A tryptophan stands near the start of the target's first helix, followed by a stripe of greasy side chains edged with acidic ones. The target is a Fis family transcriptional regulator from Actinomycetota, possibly just one domain of it, and the binder is a 74-residue, three-helix miniprotein. All structures and binding outcomes here come from models, and none has been measured.

Target sequence: MRWEALFADMEAQLEAAERAGVRADVAELVRAERATVHLVDRLRAAVGRQVRVHVLGAEVIQGEVIDATEQWLLVGQERERRVLVPSRAIVAIAGLGAHAAPEPGRVERRLGLGHALRVLARDRAAVLVRSGDVELAGVLGAVGADHVEVVARDARGAAASSVVPFASLATIRTG

Starting binder: SNQAILNEIRRMIHDVFAPDGLAEPQLAIFERHVSEAQAEGMTSADYEDLHRQMEAYLAVVDERLRRNREAAAR

The two are predicted to dock like this:
Amino acid sequence: MRWEALFADMEAQLEAAERAGVRADVAELVRAERATVHLVDRLRAAVGRQVRVHVLGAEVIQGEVIDATEQWLLVGQERERRVLVPSRAIVAIAGLGAHAAPEPGRVERRLGLGHALRVLARDRAAVLVRSGDVELAGVLGAVGADHVEVVARDARGAAASSVVPFASLATIRTG
Amino acid sequence: SNQAILNEIRRMIHDVFAPDGLAEPQLAIFERHVSEAQAEGMTSADYEDLHRQMEAYLAVVDERLRRNREAAAR
Repeated sequence: MRWEALFADMEAQLEAAERAGVRADVAELVRAERATVHLVDRLRAAVGRQVRVHVLGAEVIQGEVIDATEQWLLVGQERERRVLVPSRAIVAIAGLGAHAAPEPGRVERRLGLGHALRVLARDRAAVLVRSGDVELAGVLGAVGADHVEVVARDARGAAASSVVPFASLATIRTG
Repeated sequence: SNQAILNEIRRMIHDVFAPDGLAEPQLAIFERHVSEAQAEGMTSADYEDLHRQMEAYLAVVDERLRRNREAAAR
């Protein structure tokens, strides 16, 4: 009863999408061209736009798209805070426009997640890393092919490191 | 927690609709209705009820969309 309107709207949207697919045969060429559009192309076109990013592990990031590659999204928030989101951790994004950037090869579009993390490590940026239900504060240490170290200080000043696999990495916050 | 329930639901919606490019509009509908319901007041039981009903609905939709893709591939 309480959720009847929700499911009715979801069903109506699905039915509308199915009807459009059946009746859009004339637009097959346009559909084929759209089939070559990658998410990163739309993210690059959205630089400067406010978006809501739903991330694995119950997190919603709201902010401005700063930059994106095939492997990560960088979102800007107030006071120069930034959130790096690995592409595999993105569940959904609201607020993207329909436009795609026409030239993804113009920039360093092949920069991987490891490269972005190595920049943060080199800069000794203070980070807050979320991986699953775990949150780690510190600086980034060694960055491997599929993992990164987060180096923290305990209350006694002793250095401690944790290894975070890219597979579970959800967000890296700086600022 | 109630937020963990919502994030699980968001993930389910995304996973079911993303292969057909429908995740964004469906998540927008979900967020609007949840925002309205939260403004009216939601209990923990409401969140659990939403999760149960959404899981049931998405199971049916997932099969429907899979069959549609298989039919189109012929």

The starting binder, our initial working design, lies along the target's Trp3, Phe7, Met10 and Leu14, mainly using its second and third helices.

## Variant 1

Asn7→Met + Glu24→Phe + Pro25→Lys + Asp62→Glu. Of the old residues, only Pro25, in helix 2, holds a steady contact, against the target's Gln13.

The set is predicted to improve binding and becomes the working design. The pose shifts, and Phe24 settles among the target's Trp72, Leu74, Ala116, Val119 and Leu120. Lys25 forms salt bridges with target Asp67 and Glu108 and a hydrogen bond to the Ala68 backbone. Met7 and Glu62 make no steady contact, so the gain probably comes from an aromatic ring in a hydrophobic pocket and a positive charge between nearby acids.

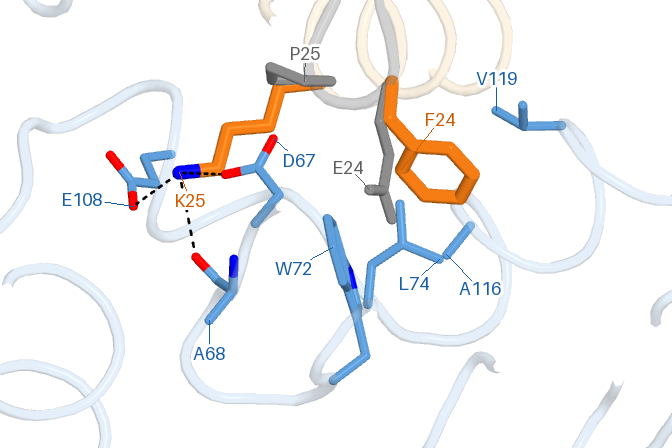
Glu24→Phe and Pro25→Lys near target Asp67, Trp72, Leu74 and Glu108, with the old binder overlaid on the new pose (old side chains gray, new orange, target blue). Throughout, dashed lines are the polar contacts of just the one model drawn; only those that persist from model to model count as bonds in the text.

## Variant 2

Gln3→Glu + Phe24→Glu + Lys25→Pro + Asp49→Glu. Gln3 hydrogen-bonds to target Arg122, Phe24 fills the Trp72 pocket, Lys25 pairs with the two acids, and Asp49 grazes target Trp3.

The calculation strongly disfavors this variant. Glu3 and Glu24 find no steady partner, and Pro25 returns to target Gln13. Giving up both the pocket and the salt bridges is the likely cost.

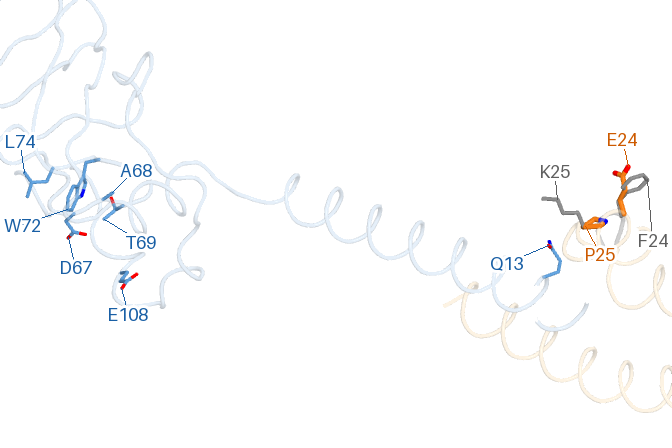
Phe24→Glu and Lys25→Pro with target Gln13, Asp67, Trp72 and Glu108.

## Variant 3

Arg10→Glu + Phe17→Asn + Glu31→Asp + Ala37→Ser. Arg10 lies against the like-charged target Arg122, and Phe17 covers target Met10 and Leu14. Glu31 meets target Arg118, Val119 and Arg122, while Ala37 touches target Arg2 and Trp3.

Together they are predicted to impair binding. Glu10 and Ser37 keep their neighbors, and Asp31 forms a salt bridge with target Arg118, but Asn17 loses contact. The lost hydrophobic cover may outweigh the better charge pairing.

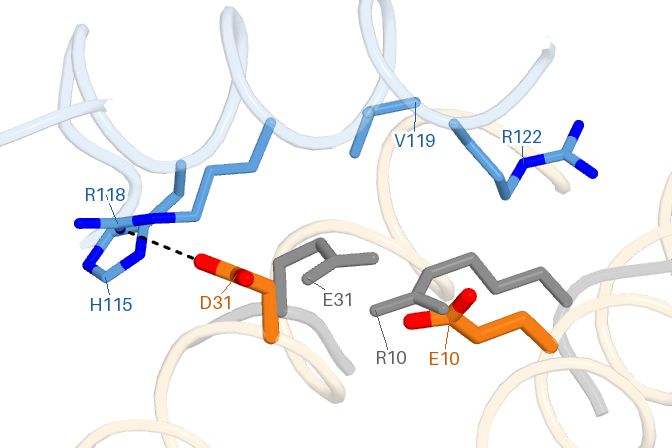
Arg10→Glu and Glu31→Asp beside target His115, Arg118, Val119 and Arg122.

## Variant 4

Met54→Val + Arg64→Tyr, both in helix 3. Met54 rests on target Phe7 and Met10; Arg64 bridges target Glu11 and Glu18 and leans on Leu14.

The pair is predicted to be severely damaging, and no reliable complex emerges. Valine has less reach than methionine, and tyrosine cannot form salt bridges; either could be responsible.

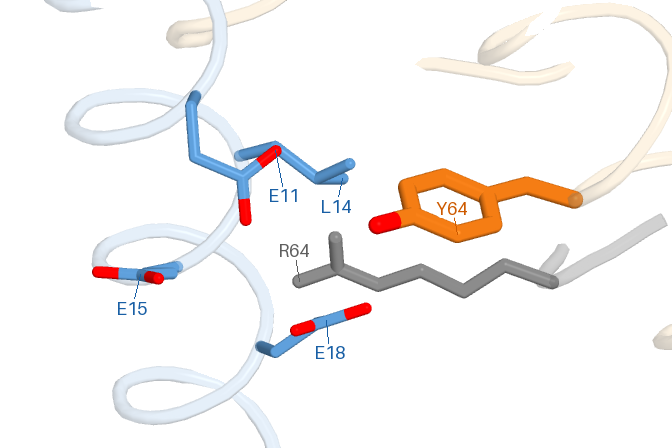
Arg64→Tyr, overlaid on the earlier pose, near target Glu11, Leu14 and Glu18.

## Variant 5

Met54→Gln + Arg64→Leu replaces the same residues, one on the target's greasy stripe and one at its acidic edge.

Binding is predicted to be greatly impaired, again without a dependable pose. Glutamine is long but polar, and leucine is uncharged. Both variants fit a need for hydrophobic reach at 54 or positive charge at 64, without distinguishing the two.

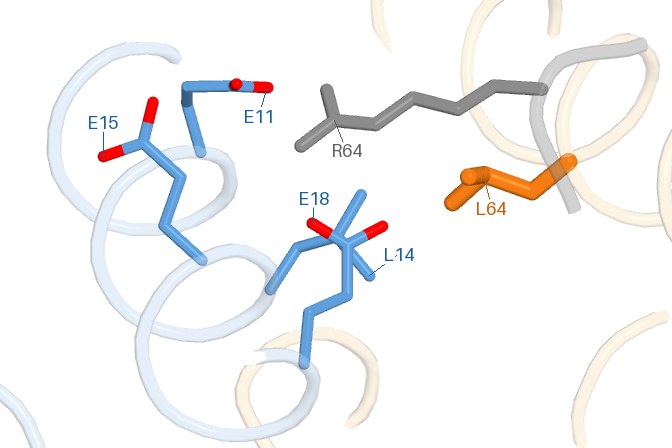
Arg64→Leu on the earlier pose, with target Glu11, Leu14, Glu15 and Glu18.

## Variant 6

Gln3→Tyr + Arg10→Trp + Gly41→Trp + Gln53→Tyr. Gln3 and Arg10 touch target Arg122, the backbone of loop residue Gly41 bonds to target Arg2, and Gln53 lies on target Phe7.

These aromatics are heavily disfavored by the calculation, which cannot place the binder with confidence. Crowding or a distorted loop is plausible, but there are no contacts to confirm it.

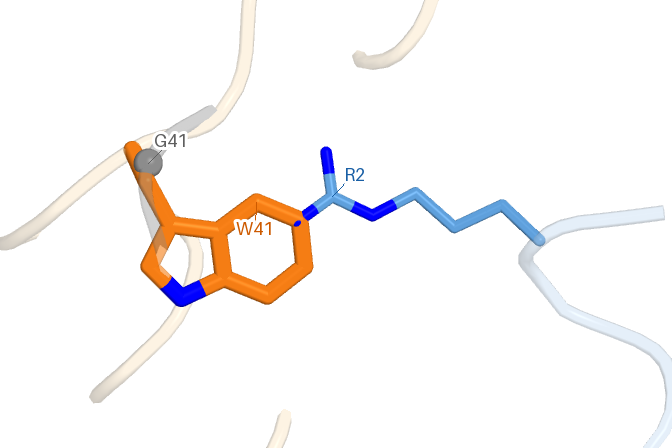
Gly41→Trp, superimposed on the earlier pose, beside target Arg2.

## Variant 7

Phe24→Tyr + Gln26→Val. Phe24 occupies the Trp72 pocket, and Gln26 touches target Met10 and bonds to its backbone.

The prediction is a large impairment of binding. The pose changes: Val26 still touches Met10, but Tyr24 lies elsewhere, near target Glu33 and Val37, hydrogen-bonded to Asp41. The pocket may reject a hydroxyl, although valine's lost hydrogen bond and poor fit to helices could also contribute.

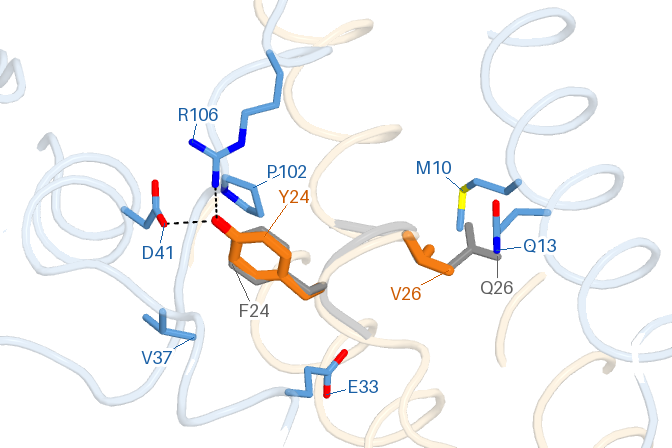
Phe24→Tyr and Gln26→Val with target Met10, Glu33, Val37 and Asp41, the old binder overlaid on the new pose.

## Variant 8

Ser35→Ile + Gly41→Asp + Asp46→Tyr + Leu50→Trp. Ser35 hydrogen-bonds to target Arg118, Gly41 and Asp46 engage target Arg2, and Leu50 sits against target Trp3.

This combination is predicted to be highly damaging and yields no trustworthy pose. It removes polar partners of both arginines and adds bulk beside Trp3, any of which might matter.

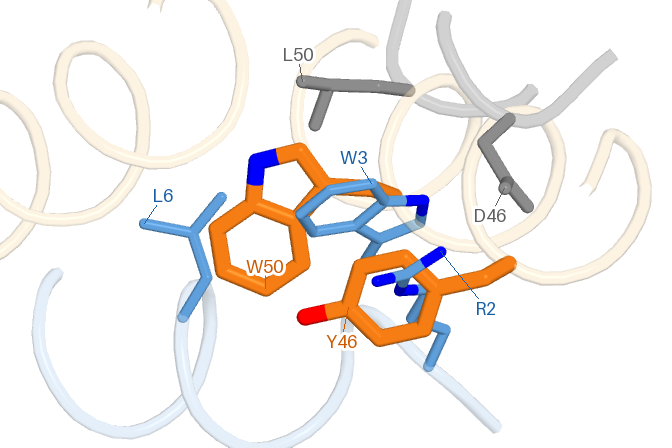
Asp46→Tyr and Leu50→Trp on the earlier pose, near target Arg2, Trp3 and Leu6.

## Variant 9

Leu6→Val + Phe24→Glu + Arg32→Ile + Gln53→Leu. Leu6 brushes target Arg122, Phe24 sits in its pocket, Arg32 lies on target Arg110 and His115, and Gln53 on target Phe7.

The calculation disfavors the set by a wide margin. Of the new residues, only Leu53 holds a contact, still with Phe7. Lys25 is retained this time, which suggests that it cannot make up for an emptied pocket, though the loss of Arg32 may add to the harm.

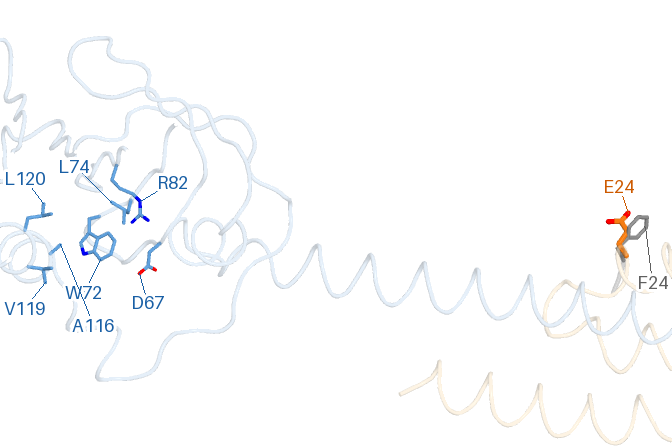
Phe24→Glu with target Trp72, Leu74, Ala116, Val119 and Leu120.

## Variant 10

Gln26→Met + Leu50→Lys. Gln26 contacts target Met10 through packing and a backbone hydrogen bond; Leu50 contacts target Trp3.

The pair is predicted to be advantageous and is carried forward as the working design. Met26 spreads across target Met10, Gln13 and Leu14, while Lys50 stays on Trp3. Elsewhere, binder Phe30 reaches Trp3 and binder Glu31 gains a salt bridge with target Arg122. Methionine's flexible, nonpolar chain probably suits the stripe, and lysine may offer its charge to the tryptophan ring, but neither mutation is tested alone.

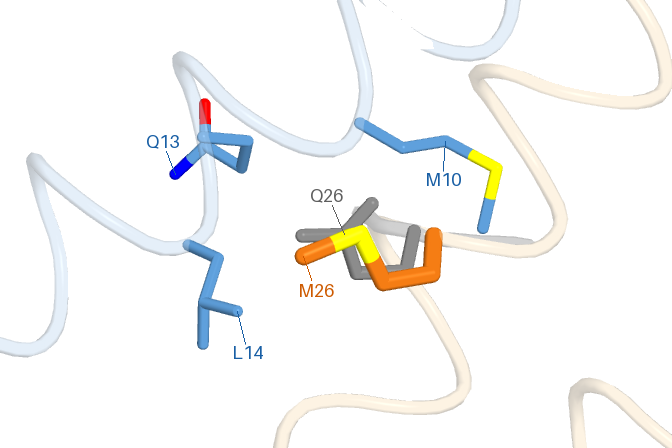
Gln26→Met with target Met10, Gln13 and Leu14.

## Variant 11

Gln3→Glu + Phe24→His + Lys25→Pro + Lys50→Leu. Gln3 now has no steady partner, Phe24 and Lys25 hold the pocket and neighboring acids, and Lys50 touches target Trp3.

A steep loss of binding is predicted. The pose moves, His24 makes no steady contact, and Pro25 meets only target Gln13; Leu50 remains on Trp3. Histidine's ring seems too small and polar for the pocket, though the salt bridges at 25 disappear too.

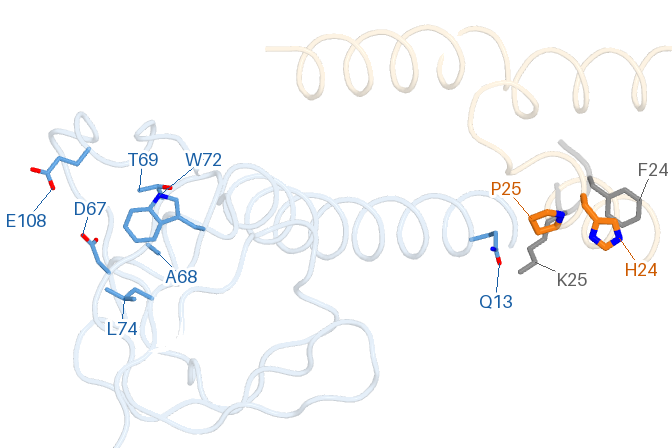
Phe24→His and Lys25→Pro near target Gln13, Asp67, Trp72 and Glu108.

## Variant 12

Ile9→Thr + Arg10→Leu + Phe24→Pro + Gln53→Lys. The old residues touch the target's Trp3, Arg122, Trp72 pocket and Phe7, respectively.

The variant is strongly disfavored by the calculation, and its placement is uncertain. Proline lacks the reach to fill the pocket, a likely cause alongside the other changes.

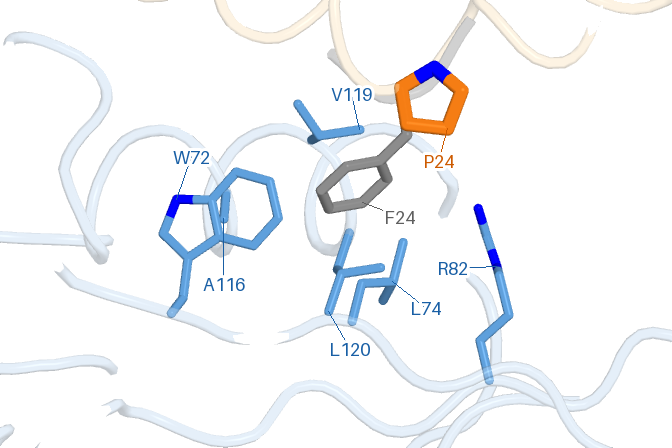
Phe24→Pro, overlaid on the earlier pose, with target Trp72, Leu74 and Val119.

## Variant 13

Met7→Leu + Ile13→Leu + Lys25→Gln + Lys50→Glu. Met7 skims target Arg122, Ile13 meets target Met10, Lys25 pairs with target Asp67 and Glu108, and Lys50 rests on target Trp3.

These mutations are predicted to be very damaging. Leu13 and Glu50 keep their partners, but the pose shifts, Gln25 touches only target Gln13, and the unchanged Phe24 loses target Trp72. The charge at 25 may therefore help seat the neighboring ring, although the charge reversal at 50 could also count.

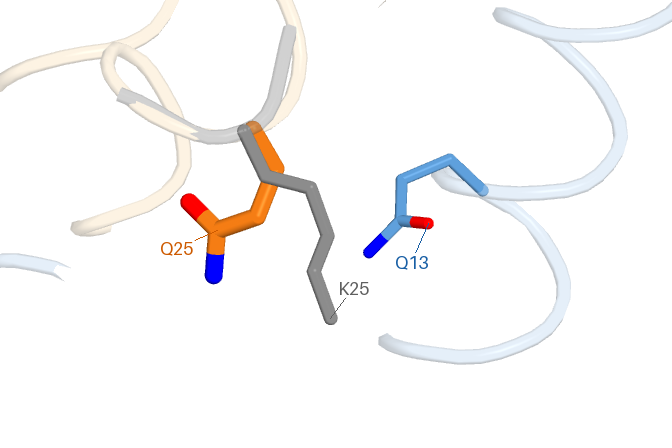
Lys25→Gln beside target Gln13, with the old binder overlaid on the new pose.

## Variant 14

Glu31→Phe + Arg32→Asn + Val34→Asp + Gln53→Val. Glu31 forms a salt bridge with target Arg122, and Arg32 with target Asp9. Val34 has no steady target contact, and Gln53 touches target Phe7.

The set is predicted to impair binding severely, leaving no credible pose. Losing both salt bridges from helix 2 is one possible explanation.

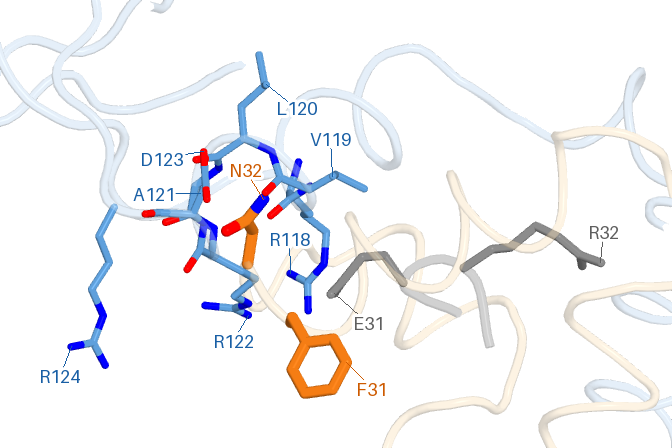
Glu31→Phe and Arg32→Asn on the earlier pose, near target Arg118, Val119 and Arg122.

## Variant 15

Arg10→Leu + Ala28→Glu + Glu31→Ala + Glu36→Tyr. Arg10 and Glu31 contact target Arg122, Ala28 fits against target His115, and Glu36 grazes target Arg110.

The calculation weighs heavily against this variant and finds no reliable arrangement. Ala31 cannot pair with an arginine, and Glu28 may crowd His115, but both are inferences.

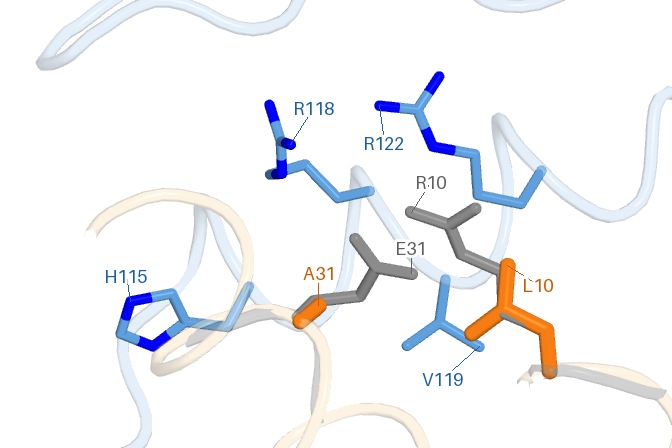
Arg10→Leu and Glu31→Ala, superimposed on the earlier pose, with target His115, Arg118 and Arg122.

## The resulting design

Variant 10 is the best overall, with a confidently modelled interface and far better predicted binding than the start. It carries Asn7→Met + Glu24→Phe + Pro25→Lys + Gln26→Met + Leu50→Lys + Asp62→Glu.

Final binder: SNQAILMEIRRMIHDVFAPDGLAFKMLAIFERHVSEAQAEGMTSADYEDKHRQMEAYLAVVEERLRRNREAAAR

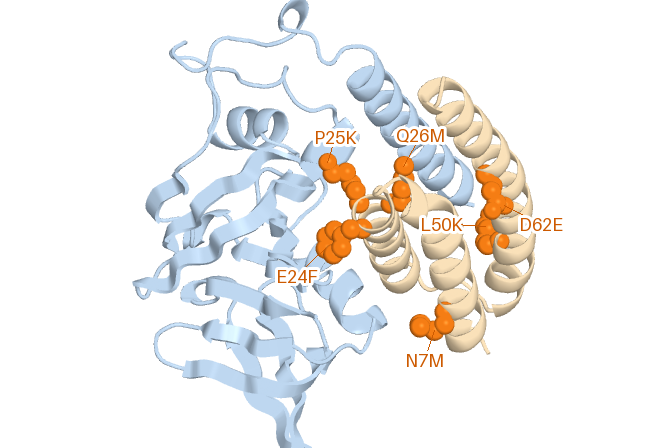
The whole final complex, with the target pale blue, the binder pale orange and side chains that differ from the start as orange spheres.

## What the target wants

The predictions favor a binder that covers both the target's first helix and its Trp72 pocket. The pocket prefers phenylalanine at binder position 24, with lysine at 25 reaching target Asp67 and Glu108. The stripe from Trp3 to Leu14 takes large nonpolar or aromatic side chains, here binder Phe17, Met26, Phe30, Met54 and Tyr57, with Lys50 against Trp3. Around the rim, complementary charges are favored: binder Glu31 for target Arg122, Arg32 for Asp9, and Arg64 for Glu11 and Glu18.

The predictions argue against glutamate, histidine, tyrosine or proline at 24, losing the charge at 25, replacing Met54 and Arg64 together, and adding several bulky residues near target Arg2 and Trp3. Because every variant combines mutations, these preferences are firmest for positions 24 and 25, where the same pattern recurs.